The target is 8-oxo-dGTP diphosphatase: MSTPEFVLALREKIGHAPLWLSGVTGVVVRDADASDPEILLVRRADNGAWTPVTGIIDPGEHPADAMVREVAEETGIEATPVRLARVGVTRPGVYPNGDQVQFIDLTFRLAWRSGEPHPADGENTDARWCPVSELPALDDDMQARVDAALADDERTAFFTGGELVR

The starting binder is a nanobody, numbered sequentially along its chain: QVQLVESGGGLVQAGGSLRLSCAASGSTSSIDVMGWYRQAPGKQREVVATSTRDGITNYADSVKGRFTISRDNDKNTVDLQMNNLKPEDTADYYCRAKQILDEYLSLSYWGQGTQVTVSS

The target's site spans its N-terminus, strands bearing Thr54, Tyr95 and Phe103, a helix bearing Arg145, and loops around Asp46 and Glu123. The binder meets it mainly through CDR3. All structures and binding changes here are computed, with nothing measured. Each design is compared with the reference, the best so far, and every replacement is in the binder.

Binder Lys98 forms a salt bridge with target Glu123 and a hydrogen bond to the Asp121 backbone. What affinity change is expected from K98R? A decrease. Arginine keeps the bridge but loses the hydrogen bond, perhaps because its broader tip fits differently.

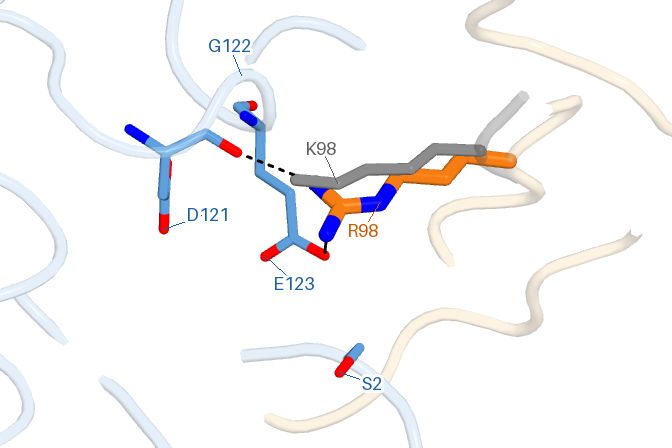
K98R beside target Asp121 and Glu123, with the old side chain gray, the new one orange and target residues blue. Throughout, dashed lines are the polar contacts of just the one model drawn; only those that persist from model to model count as bonds in the text.

Binder Gln99 grazes target Pro96, Leu101 and Asp102 meet Tyr95, and Glu103 pairs with Arg145. Is Q99V/L101F/D102I/E103L likely to gain or lose affinity? Likely to lose a great deal, with no reliable placement on the target. Removing two polar anchors could explain it, though the replacements cannot be separated.

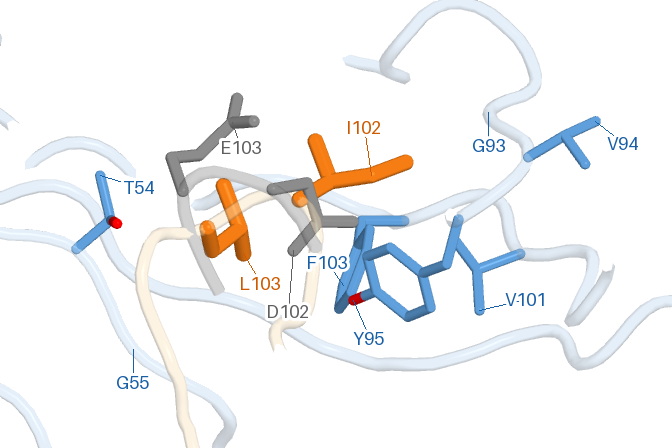
E103L and D102I near target Thr54, Tyr95 and Phe103.

Binder Val33 brushes target Ala45 and Gly122, Ile56 touches Thr125, and Leu105 lies against Thr3, Ile56, Tyr95 and Phe103. Is it true that V33F/I56T/L105M binds more poorly? Yes, by prediction. Phe33 meets target Gly122, Thr56 keeps Thr125, and Met105 trades Phe103 for Pro4. The contacts single out no culprit.

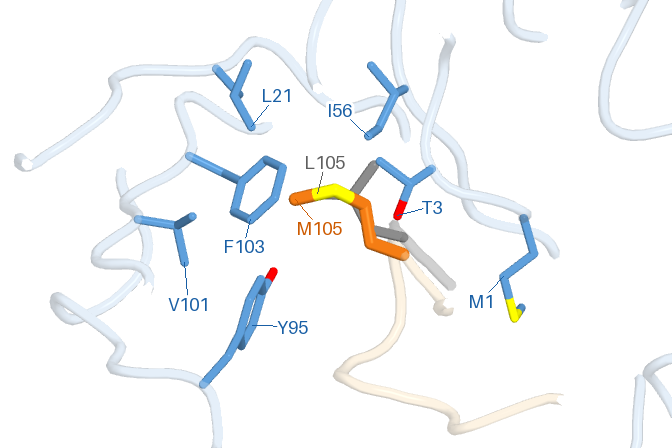
L105M among target Thr3, Ile56, Tyr95 and Phe103.

Binder Asp32 touches target Asp46, Lys98 pairs with Glu123, Asp102 bonds to Tyr95, and Tyr104 bonds to Asp105 and Arg145. Would binding hold with D32N/K98Y/D102L/Y104L? No, it is predicted to fall sharply, and the complex becomes uncertain. Several polar links are probably lost together.

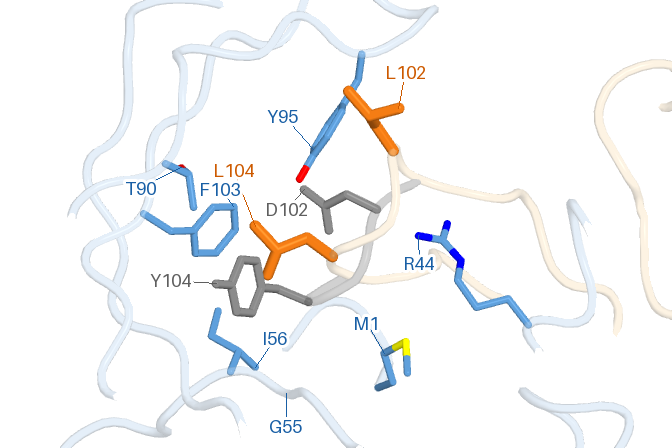
Y104L and D102L laid onto the reference pose, near target Gly55, Tyr95 and Phe103.

What should we expect from K98Y/L101I/Y104T, which alters the binder residues facing target Glu123, Tyr95 and Phe103, respectively? Much weaker binding, probably. No dependable pose emerges. Threonine has a hydroxyl but lacks tyrosine's reach, which may be part of the cost.

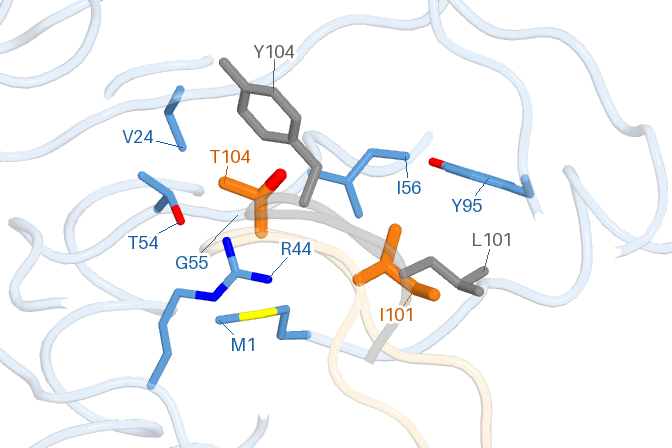
Y104T and L101I laid onto the reference pose, near target Thr54, Gly55 and Tyr95.

Binder Tyr104 sits against target Gly23, Gly55, Thr90 and Phe103, with hydrogen bonds to Asp105 and Arg145. What affinity change is expected from Y104F? A decrease. The ring stays in the pocket but both bonds vanish, suggesting that the hydroxyl matters.

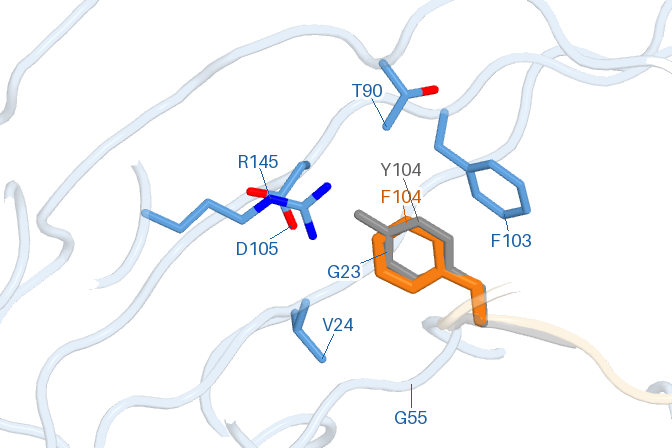
Y104F among target Gly23, Phe103, Asp105 and Arg145.

Is Y104V, which swaps that same pocket-filling tyrosine for a short branched side chain, likely to gain or lose affinity? Likely to lose heavily, with no trustworthy pose. This is a larger drop than with phenylalanine, so the ring probably matters too.

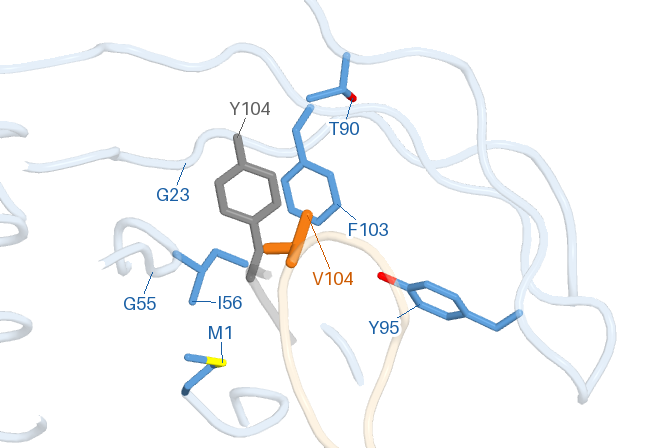
Y104V laid onto the reference pose, near target Gly23, Gly55 and Phe103.

Binder Asn58 touches target Pro119, Leu101 touches Tyr95, and Leu105 meets the patch around Ile56. Does N58T/L101F/L105M bind more poorly? No, it is predicted to bind more strongly, and it becomes the reference. Thr58 meets target Thr125, Phe101 spreads across Tyr95, Pro96 and Asn97, and Met105 lets go of Phe103. Binder Arg96 also gains a salt bridge to target Glu123. The broader ring may help, but the credit is shared.

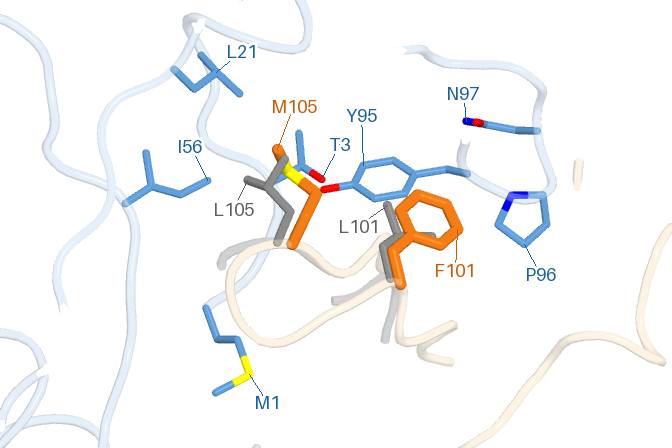
L105M and L101F near target Thr3, Ile56, Tyr95, Pro96 and Asn97.

Binder Ser106 hydrogen bonds to target Met1 and Thr3. If S106G were the only difference, would binding stay the same? No, it is predicted to increase, giving a new reference. Glycine keeps only the Thr3 bonds, while binder Met105 reaches target Phe103. Backbone freedom may let the loop settle, though the contacts hardly explain the gain.

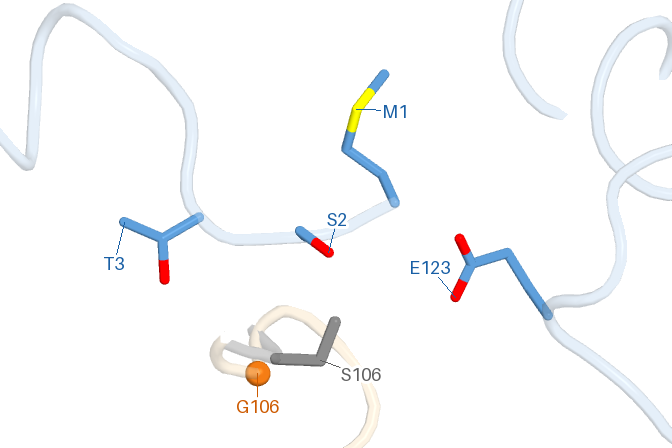
S106G beside target Met1, Ser2 and Thr3.

Binder Lys98 pairs with target Glu123, Gln99 grazes Pro96, Phe101 covers Tyr95 to Asn97, and Gly106 bonds to Thr3. What should we expect from K98I/Q99W/F101W/G106S? Stronger binding, probably, and all four are carried into the reference. Ile98 rests against target Glu123, whose charge binder Arg96 still balances. Trp101 covers the same three residues, Trp99 finds no lasting partner, and the restored serine bonds to target Met1, Ser2, Thr3 and Glu123. Which replacement helps is unresolved.

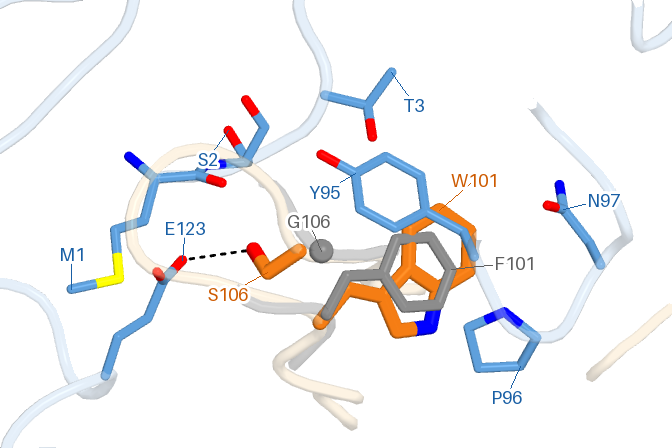
F101W and G106S near target Met1, Thr3, Tyr95, Pro96 and Glu123.

Binder Tyr104 now also touches target Thr54 and Ile56, and still bonds to Asp105 and Arg145. What affinity change is expected from Y104L? A large decrease. Leucine meets only target Thr54, Gly55 and Phe103, so hydrophobicity alone seems insufficient here.

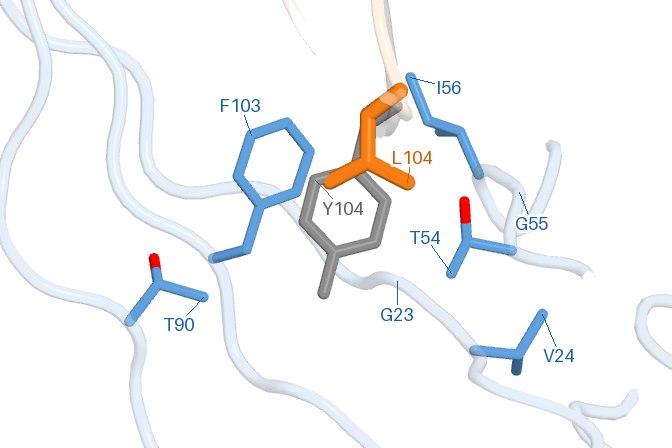
Y104L among target Gly23, Thr54, Gly55 and Phe103.

Binder Asp32 touches target Asp46, Trp101 and Asp102 meet Tyr95, and Glu103 pairs with Arg145. Is D32L/W101Y/D102N/E103F likely to gain or lose affinity? Likely to lose a lot. Leu32 and Asn102 keep their partners, but Tyr101 misses target Asn97. The new phenylalanine lies against target Arg44, Thr51, Thr54 and Met142 without the salt bridge, a plausible part of the loss.

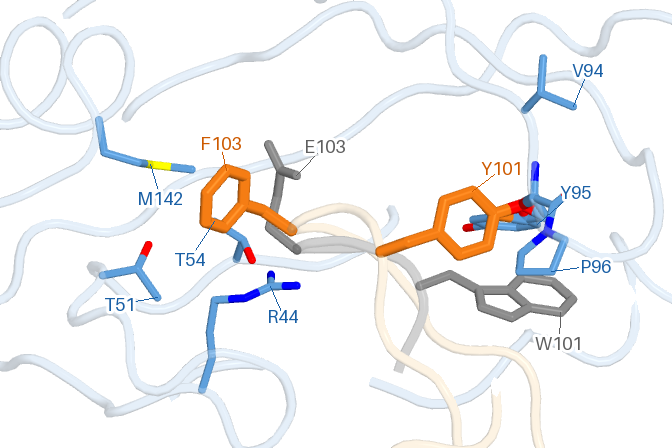
E103F and W101Y near target Arg44, Thr54, Tyr95 and Met142.

Binder Thr58 touches target Thr125, Tyr104 fills its pocket, and Ser106 bonds to the N-terminus and Glu123. Does T58I/Y104L/S106K bind more poorly? Yes, much more poorly by prediction. Ile58 keeps target Thr125 and Lys106 pairs with Glu123, while binder Glu103 switches from target Arg145 to Arg44. The leucine, already costly alone, could account for the drop.

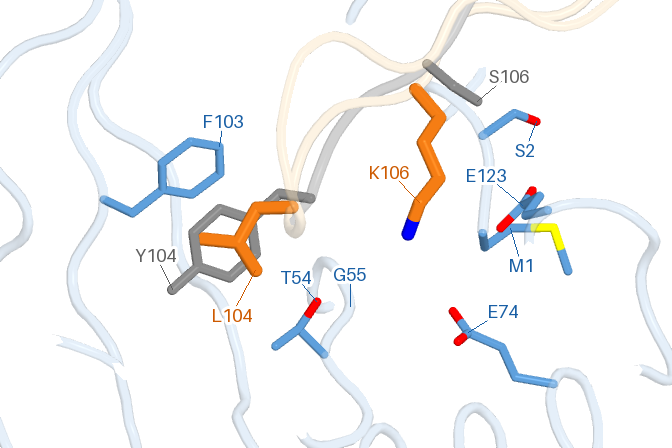
Y104L and S106K near target Ser2, Thr54, Phe103 and Glu123.

Binder Trp101 covers target Tyr95, Pro96 and Asn97. With W101Y alone, would binding stay the same? No, it is predicted to decrease. Tyrosine loses target Asn97. Since phenylalanine reached that residue in an earlier design, ring placement may matter as well as size.

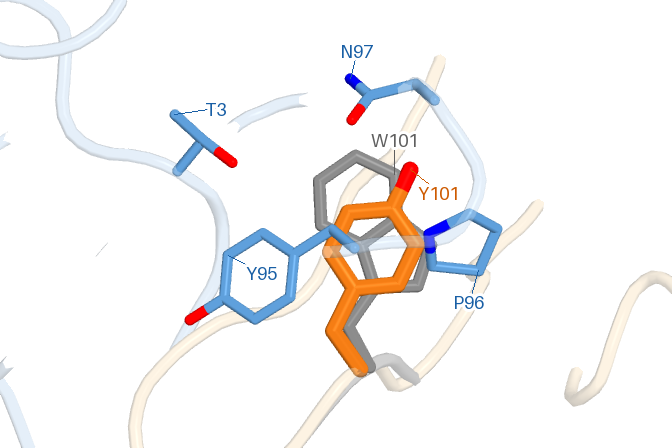
W101Y beside target Tyr95, Pro96 and Asn97.

Binder Ser106 bonds to the target's first three residues and Glu123. What should we expect from S106N? Weaker binding, most likely. Asparagine keeps bonds to all four, but binder Ile98 and Ile100 lose touch with target Glu123. The extra bulk may nudge that residue away.

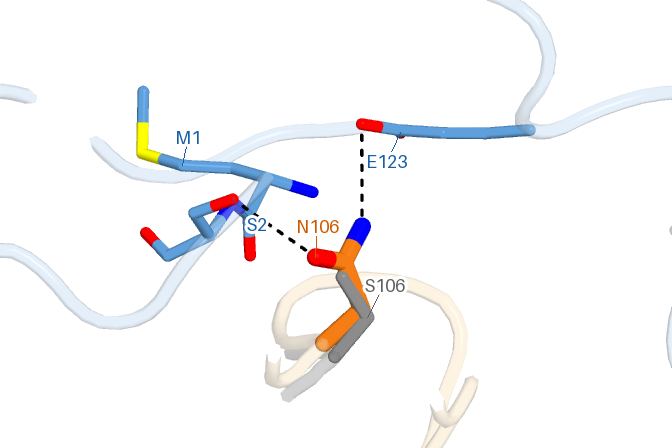
S106N beside target Met1, Ser2 and Glu123.

Binder Val33 lies near target Gly122, Thr58 touches Thr125, Arg96 holds Asp121 and Glu123, and Asp102 bonds to Tyr95. What affinity change is expected from V33M/T58V/R96H/D102L? A large decrease, with no convincing pose. Losing the arginine's charge and the aspartate's bond may both contribute.

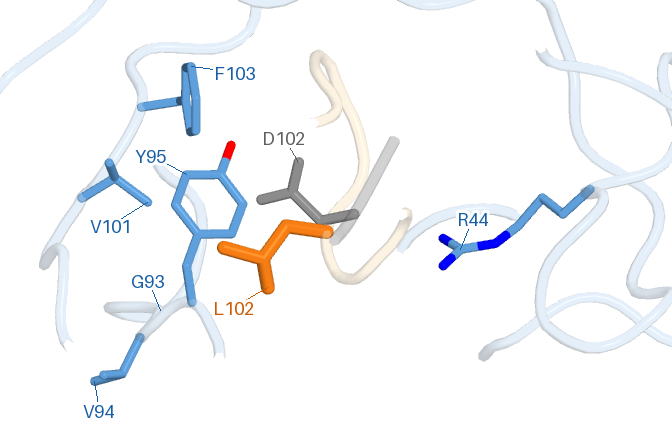
D102L near target Arg44, Tyr95 and Phe103.

Binder Ile56 touches target Thr125, Ile98 and Ile100 flank Glu123, and Ser106 bonds to it and the N-terminus. Is I56L/I98Q/I100V/S106Y likely to gain or lose affinity? Likely to lose substantially. Leu56 shifts to target Asn47, Gln98 has no stable partner, and Val100 keeps only Asp46. Tyr106 gives up serine's side-chain bonds, and binder Tyr37 loses its bond to target Asp121. The damage appears widespread.

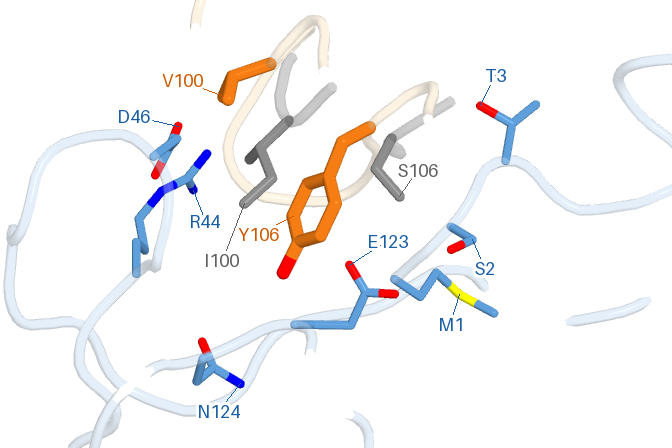
S106Y and I100V near target Met1, Thr3, Asp46 and Glu123.

The best design carries N58T/K98I/Q99W/L101W/L105M, with a confidently modelled interface and predicted binding far stronger than at the start: QVQLVESGGGLVQAGGSLRLSCAASGSTSSIDVMGWYRQAPGKQREVVATSTRDGITTYADSVKGRFTISRDNDKNTVDLQMNNLKPEDTADYYCRAIWIWDEYMSLSYWGQGTQVTVSS

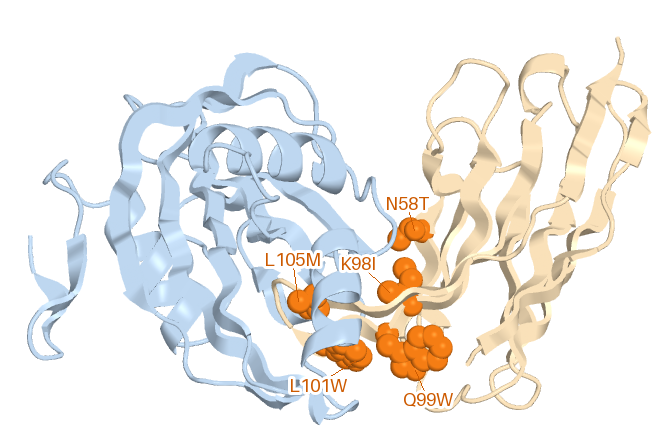
The final complex, with the target pale blue, the binder pale orange and side chains that differ from the start as orange spheres.

For this target, the predictions favor tyrosine at binder position 104 most clearly, its ring filling the pocket by target Phe103 and its hydroxyl reaching Asp105 and Arg145. They also favor a broad aromatic at 101, with tryptophan preferred to tyrosine over target Tyr95 to Asn97. Position 106 does best with a small residue, glycine or serine, pairing with the target's N-terminal backbone.

Binder Asp102 against target Tyr95, Glu103 against Arg145, and Arg96 against Glu123 look worth keeping, as do the hydrophobic contacts at binder positions 98, 100 and 105, though these rest on grouped replacements. The predictions argue against aliphatic side chains at 104, added bulk at 106, and trading CDR3's polar anchors for nonpolar residues.